Designing a minibinder against HypA

An exposed β-strand poses a problem in two parts: its backbone needs hydrogen-bond partners, and its side chains need compatible neighbours. On the hydrogenase maturation factor HypA from Chloroflexota, the strand near the C-terminus mixes charged glutamates with nonpolar isoleucines and lies beside a helix bearing histidines. A binder must accommodate all of these within a narrow strip.

Target sequence: MNHRNEIEAARAMLTKVLQHAREHDAAKVNHLHIAIGEIAELDQDLILAHWRDLSKGTLAESAQLHFRAIAADAQCMACFKKYHPEGGEIRCPYCGSYGAKILSGEEFYIESIETEIK

Starting binder, 63 residues: QEEFEAYLNGEPFRTIEAVVEYIRSKMGLKPLKVEVKEDELDIIVEDKNGEKRLITIFVRRRV

The binder's fifth strand pairs with this edge, joining the backbones of its Leu54, Thr56 and Phe58 to target Thr115, Ile113 and Glu111. Each mutant is made from, and compared with, the best design so far, called the template. All structures and outcomes here are computed predictions of the interface, not measurements.

1. The first mutant has alanine in place of Leu8 and leucine in place of Phe58. Leu8 only grazes HypA, whereas Phe58 rests against target Lys16, Ile110, Glu111 and Ile113. Predicted affinity is lower. Leu58 keeps the backbone bond but loses target Lys16 and Ile113, suggesting that it is too small to cover this patch.

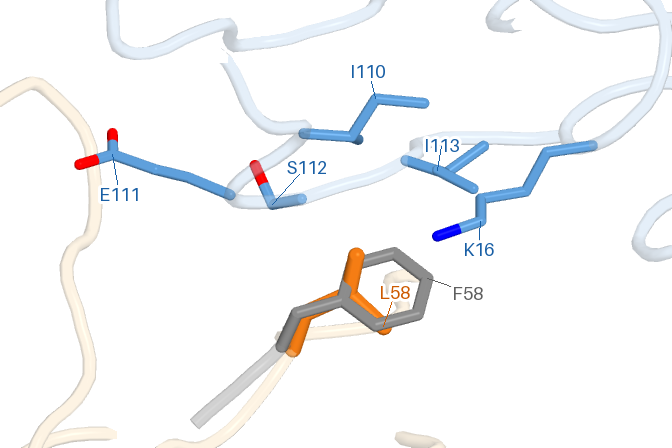
Leucine in place of Phe58 near target Lys16, Ile110 and Ile113, with the old side chain gray, the new one orange and target residues blue. Each close-up shows one of several predicted models, with close polar atoms joined by dashes; the text follows the consensus of the predictions, so the two can differ.

2. Valine goes in place of Leu8, methionine in place of Ile57 and glutamate in place of Arg60. Only the arginine makes firm contact, hydrogen-bonding to target Tyr109. The mutant comes out behind in the prediction. Glu60 lies against the tyrosine without that bond, and its charge may suit this acidic region poorly.

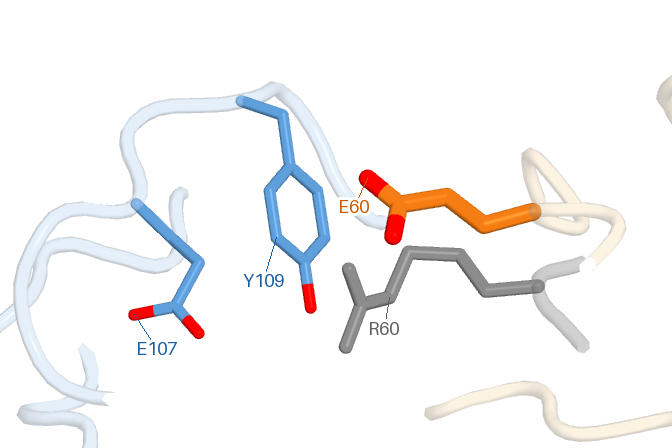
Glutamate in place of Arg60, with target Glu107 and Tyr109.

3. Leucine in place of Asn9 and phenylalanine in place of Met27 alter residues that brush target Glu114 and, for Asn9, target His33. The pair is predicted to be very harmful. Phe27 has no steady contact and binder Phe58 stops packing against target Glu111, but these small shifts hardly explain the loss.

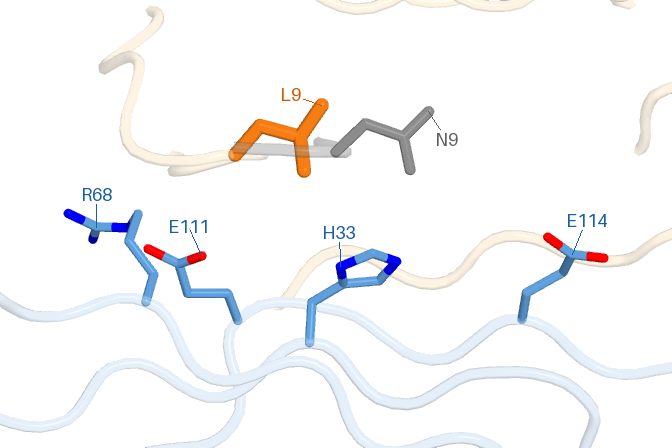
Leucine in place of Asn9, with target His33, Arg68, Glu111 and Glu114.

4. Asparagine stands in place of Asp42, which hydrogen-bonds to target His24, and valine in place of Ile57, which skims target Glu111 and Ser112. Predicted affinity is higher, and this mutant becomes the template. Asn42 now packs against the histidine, while Val57 stays peripheral. The contacts offer no clear reason for the gain.

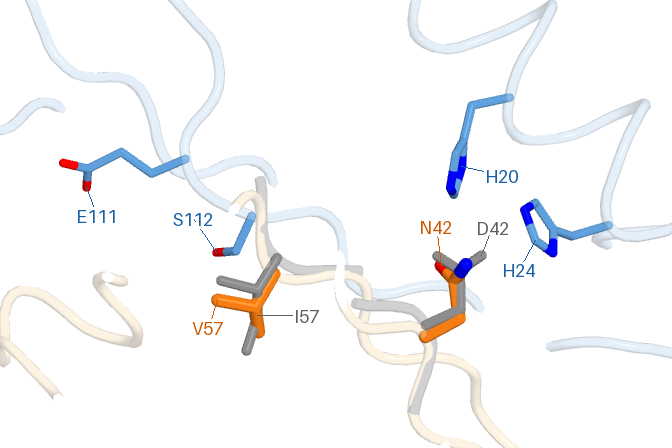
Asparagine in place of Asp42 and valine in place of Ile57, with target His24, Glu111 and Ser112.

5. Next come alanine in place of Ile16, arginine in place of Lys52 and lysine in place of Arg53. Ile16 is off the interface, Lys52 meets target Ile117 through packing and a backbone bond, and Arg53 grazes the same strand. The mutations are expected to help, and all are carried forward. Arg52 adds a hydrogen bond to the backbone of target Lys118, perhaps securing the end of the pairing, though its effect is not isolated.

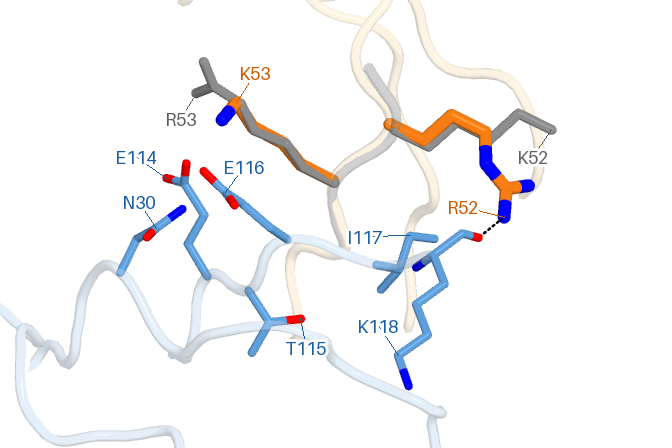
Arginine in place of Lys52 and lysine in place of Arg53, with target Glu116, Ile117 and Lys118.

6. This mutant carries histidine in place of Tyr7, aspartate in place of Leu8 and glutamine in place of Arg52. Tyr7 lies against target Arg68 and Glu111, while Arg52 holds HypA's C-terminus. The set is predicted to destabilize the complex greatly. His7 hydrogen-bonds to the tyrosine's partners, but Gln52 loses the bonds to target Ile117 and Lys118, probably loosening that end.

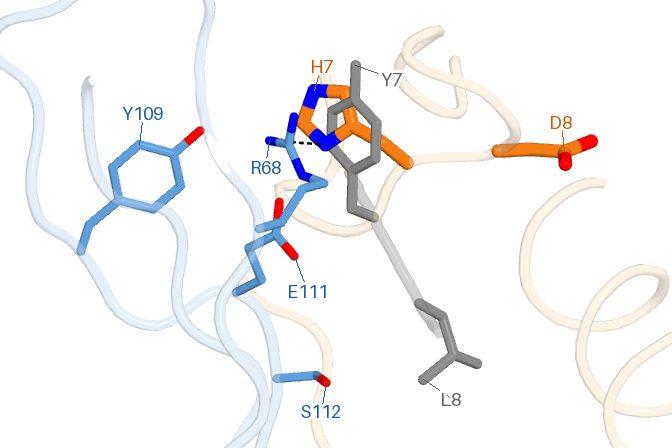
Histidine in place of Tyr7 and aspartate in place of Leu8, with target Arg68, Glu111 and Ser112.

7. Alanine goes in place of Asn42, serine in place of Thr56 and glutamate in place of Val57. Asn42 leans on target His24, and Thr56 both packs against and hydrogen-bonds to target His20. The combination is expected to hurt. Ser56 keeps the bond without the packing, and Ala42 scarcely reaches its histidine, so thinner coverage of the helix may be responsible.

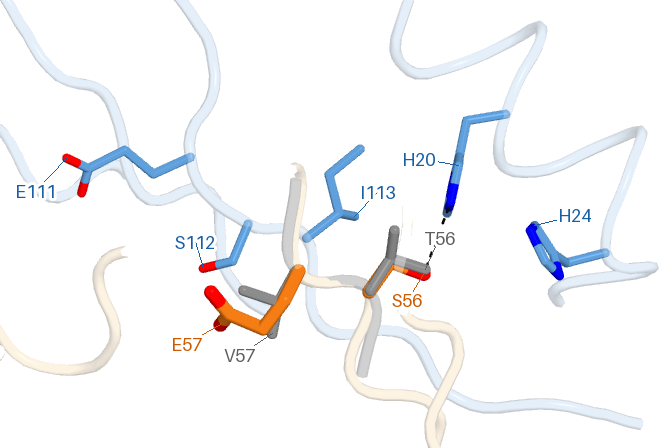
Serine in place of Thr56 and glutamate in place of Val57, with target His20, Glu111 and Ser112.

8. Phenylalanine in place of Tyr7, isoleucine in place of Leu54 and methionine in place of Phe58 change the side chains over target Arg68, His24 and Ile110, respectively. Predicted affinity falls. Phe7 preserves the tyrosine's contacts, Met58 loses target Lys16, and Ile54 gains target Ile117 as binder Ile44 loses it. Shape seems to matter even among nonpolar residues.

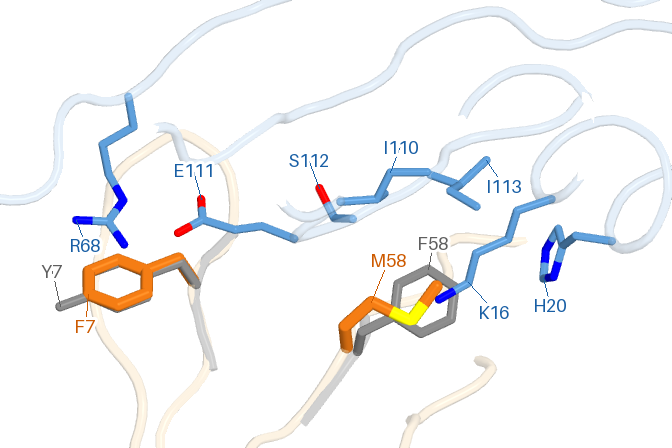
Methionine in place of Phe58 and phenylalanine in place of Tyr7, with target Lys16, Arg68, Ile110 and Glu111.

9. Here asparagine is in place of Lys53, tyrosine in place of Leu54 and asparagine in place of Val57. Leu54 sits against target His24, and the others touch HypA lightly. The mutant comes out far behind in the prediction, although Tyr54 adds contact with target Ile117. One possible cause is asparagine's low preference for β-strands.

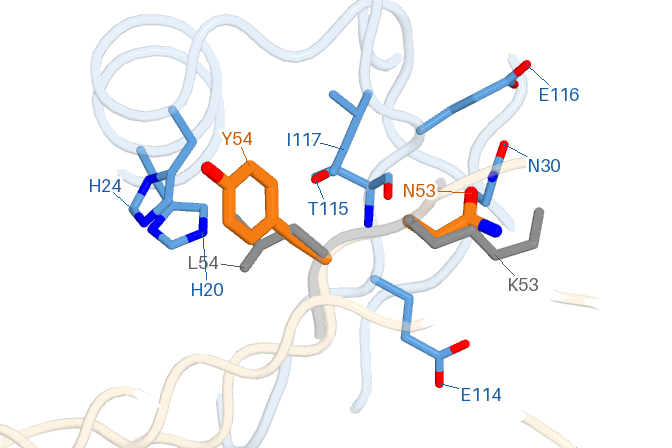
Tyrosine in place of Leu54 and asparagine in place of Lys53, with target His24, Glu116 and Ile117.

10. Asparagine in place of Tyr7 removes the ring beside target Arg68 and Glu111, and phenylalanine in place of Leu54 introduces one beside target His24. Together they are predicted to be harmful. Asn7 trades packing against the arginine for a hydrogen bond, while Phe54 reaches target Ile117 and binder Arg52 stops packing there. The new contacts apparently do not repay the old.

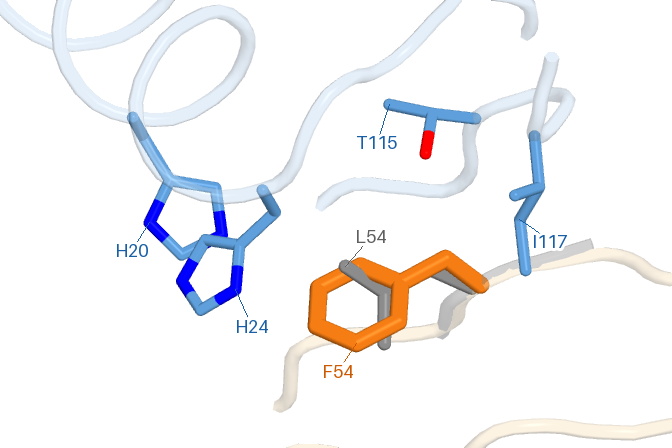
Phenylalanine in place of Leu54, with target His24, Thr115 and Ile117.

11. The mutations are asparagine in place of Ile44, threonine in place of Leu54 and tyrosine in place of Thr56. The original residues cover target Ile117, His24 and His20, respectively. Predicted affinity is much lower. Tyr56 spreads widely but loses the hydrogen bond to target His20, and the more polar Asn44 and Thr54 give up their packing. Each loss plausibly contributes.

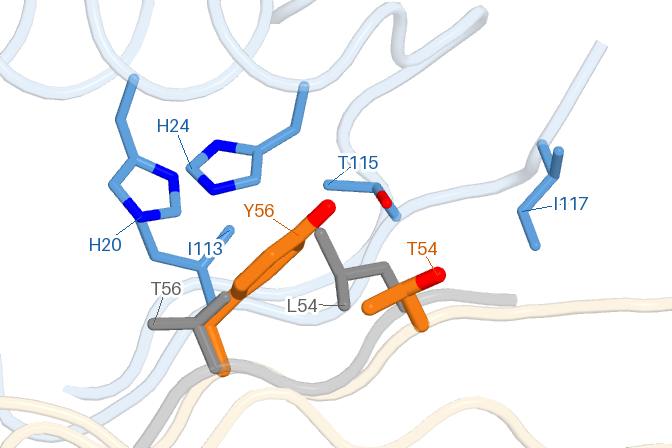
Tyrosine in place of Thr56 and threonine in place of Leu54, with target His20, His24 and Ile113.

12. Arginine goes in place of Glu40, aspartate in place of Asn42 and threonine in place of Ile44. Glu40 grazes the target's helix, Asn42 rests on target His24, and Ile44 on target Ile117. The changes are predicted to be harmless but bring no gain, so the template stands. Asp42 hydrogen-bonds to the histidine and Thr44 nearly loses contact, suggesting that this flanking strand has some latitude.

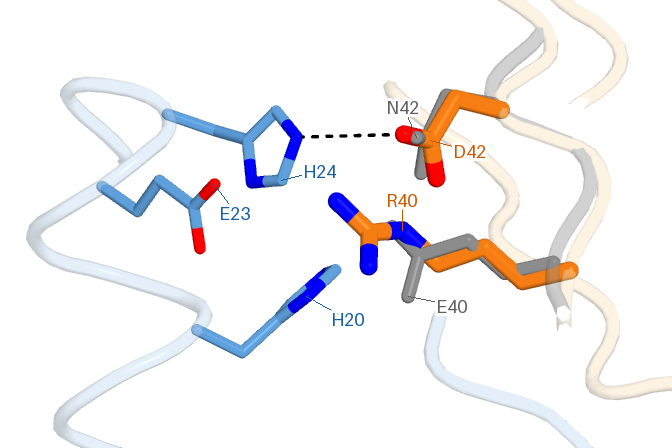
Aspartate in place of Asn42 and arginine in place of Glu40, with target His20, Glu23 and His24.

13. Isoleucine appears in place of both Leu8 and Leu54, with valine in place of Ile55. Of these, only Leu54 packs firmly, against target His24. Predicted affinity drops sharply. Val55 meets target Glu114 and Ile54 meets target Ile117, but binder Ile44 and Arg52 stop packing against the latter. As in mutant 8, a β-branched residue at 54 may displace its neighbours.

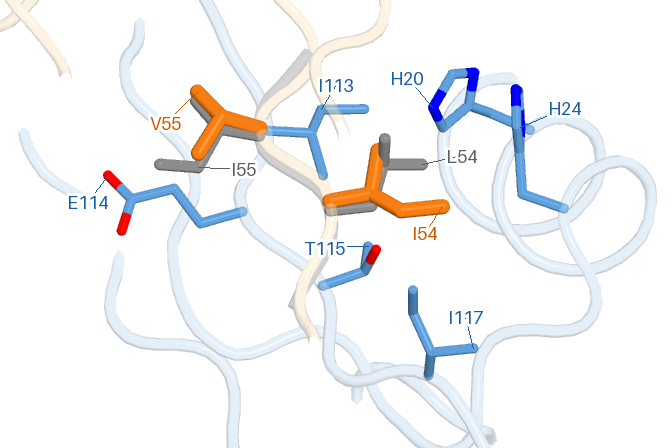
Isoleucine in place of Leu54 and valine in place of Ile55, with target His24, Glu114 and Ile117.

14. This mutant combines asparagine in place of Tyr7, lysine in place of Asn42 and valine in place of Leu54. The tyrosine covers target Arg68, and the other two share target His24. It is predicted to destabilize the complex. Lys42 keeps the histidine, but Val54 leaves it for target Ile117, which binder Ile44 loses. Branching may again be at fault, as may the missing ring at 7.

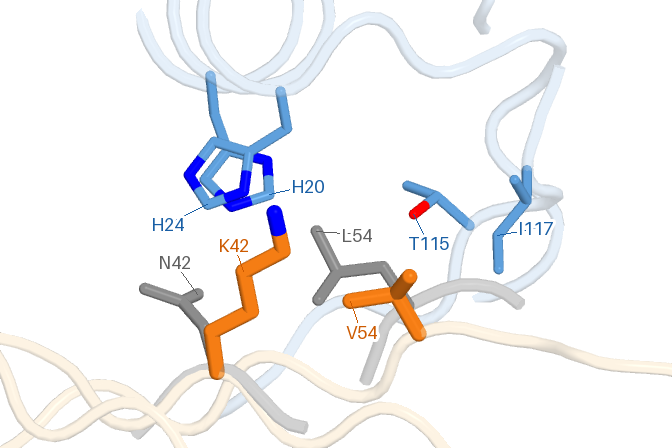
Valine in place of Leu54 and lysine in place of Asn42, with target His24 and Ile117.

15. Leucine stands in place of Arg52, which bonds to target Ile117 and Lys118, alongside valine in place of Ile55 and alanine in place of Val57, both light contacts. The prediction puts this mutant behind. Leu52 still packs against target Ile117 but loses the hydrogen bonds, suggesting that nonpolar contact alone holds this end less well.

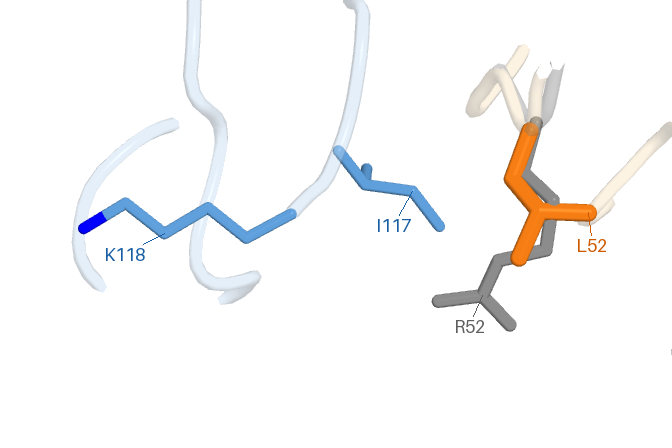
Leucine in place of Arg52, with target Ile117 and Lys118.

16. Phenylalanine in place of Leu8 and arginine in place of both Glu40 and Lys53 alter residues that only skim HypA. Predicted affinity is about the same, and the template is retained. Phe8 settles against target Ser112 and Glu114 while binder Phe58 loses target Lys16, so gains and losses may cancel.

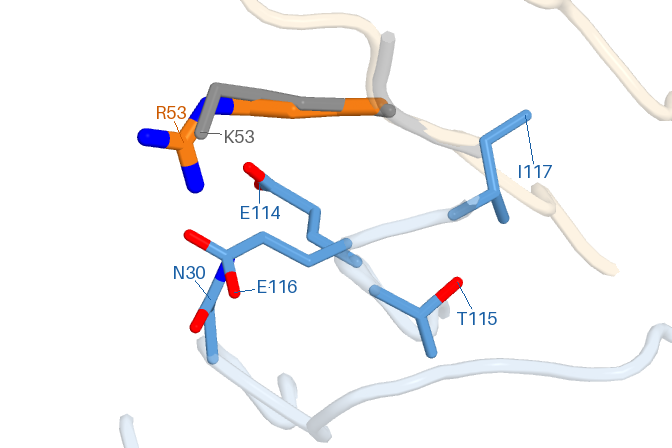
Arginine in place of Lys53, with target Thr115, Glu116 and Ile117.

17. Glycine goes in place of Arg52, asparagine in place of Val57 and glutamine in place of Phe58. Arg52 and Phe58 occupy opposite ends of the pairing, at target Ile117 and Glu111. The set is expected to hurt severely. The binder cannot be placed reliably, so its contacts are unknown. Stripping both ends while adding poor strand formers could undo the pairing.

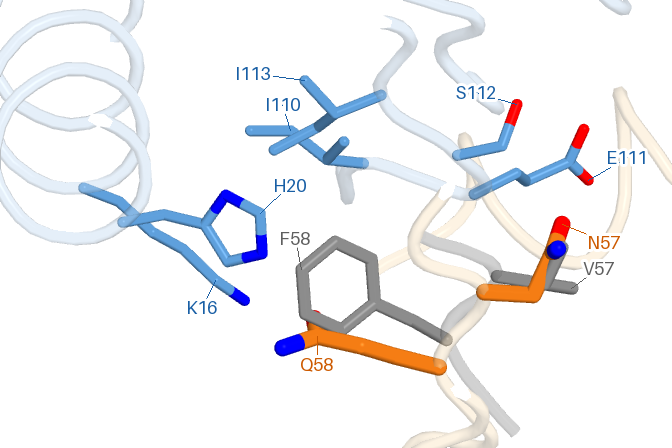
Glutamine in place of Phe58 and asparagine in place of Val57, overlaid on the template's pose beside target Ile110, Glu111 and Ile113.

18. Phenylalanine appears in place of both Tyr7 and Leu8, with alanine in place of Leu54. Tyr7 lies on target Arg68 and Glu111, Leu8 grazes target Ser112, and Leu54 covers target His24. The mutant comes out behind in the prediction. Both rings pack against HypA, but Ala54 no longer reaches the histidine, which is the likeliest cost.

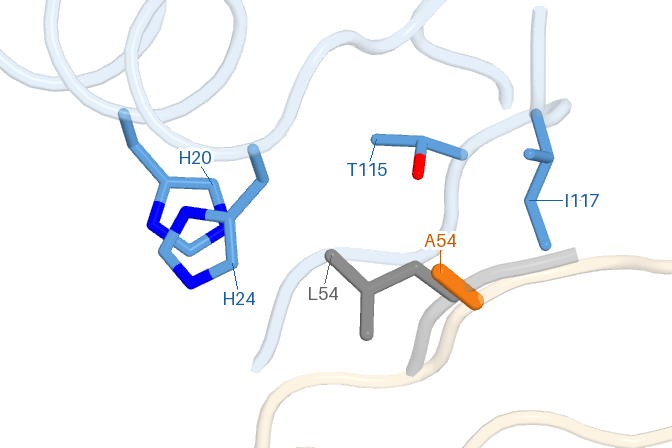
Alanine in place of Leu54, with target His24, Thr115 and Ile117.

19. Serine goes in place of Arg14, and arginine in place of both Glu40 and Glu51. Glu40 brushes target His20 and His24, and the others have no steady contact. The mutations are predicted to stabilize the complex and are kept. Arg51 packs against target Glu116 and forms a salt bridge with it. This charge reversal is a plausible cause, since Ser14 stays off the interface and Arg40 also occurs in two neutral mutants, but it is never tested alone.

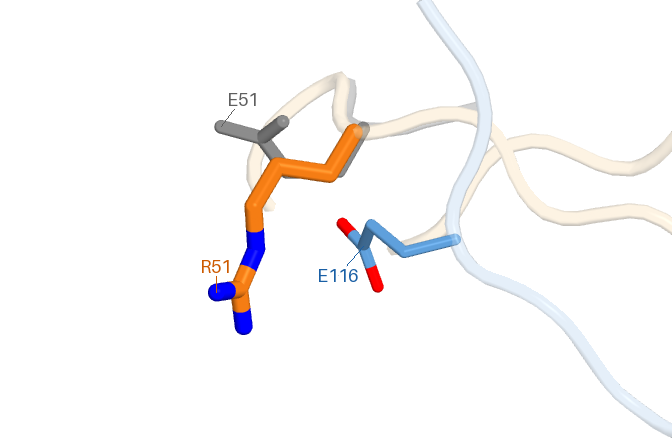
Arginine in place of Glu51, with target Glu116.

Mutant 19 is the best design overall, adding its mutations to those of mutants 4 and 5. It comes out far ahead of the starting binder in the prediction, and its interface is modelled with confidence.

Final sequence: QEEFEAYLNGEPFSTAEAVVEYIRSKMGLKPLKVEVKEDRLNIIVEDKNGRRKLITVFVRRRV

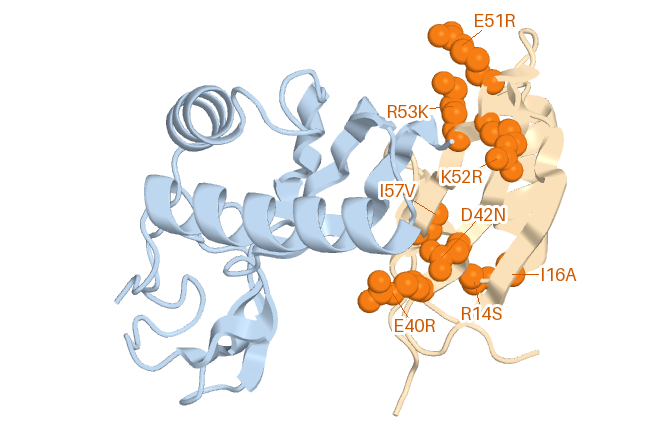
The final complex, with the target pale blue, the binder pale orange and side chains that differ from the start as orange spheres.

The predictions favor a binder strand paired with HypA through positions 52, 54, 56 and 58. They prefer arginine at 52 beside the target's C-terminus, leucine at 54 against target His24, threonine at 56 to offer target His20 both a hydroxyl and a packing surface, and phenylalanine at 58 over target Ile110 and Ile113. Around this core, they favor keeping binder Tyr7 on target Arg68, binder Asn9 by target His33 and binder Arg60 by target Tyr109. Positive side chains at 51 and 53 appear to suit target Glu116, with which both form salt bridges in the final model, while binder positions 40, 42 and 44 seem more tolerant.

The predictions disfavor β-branched, aromatic or very small residues at 54, loss of the ring at 58, loss of the hydrogen bonds at 52, and poor strand formers within the paired segment. Because the mutations always come in groups, each of these preferences remains an inference.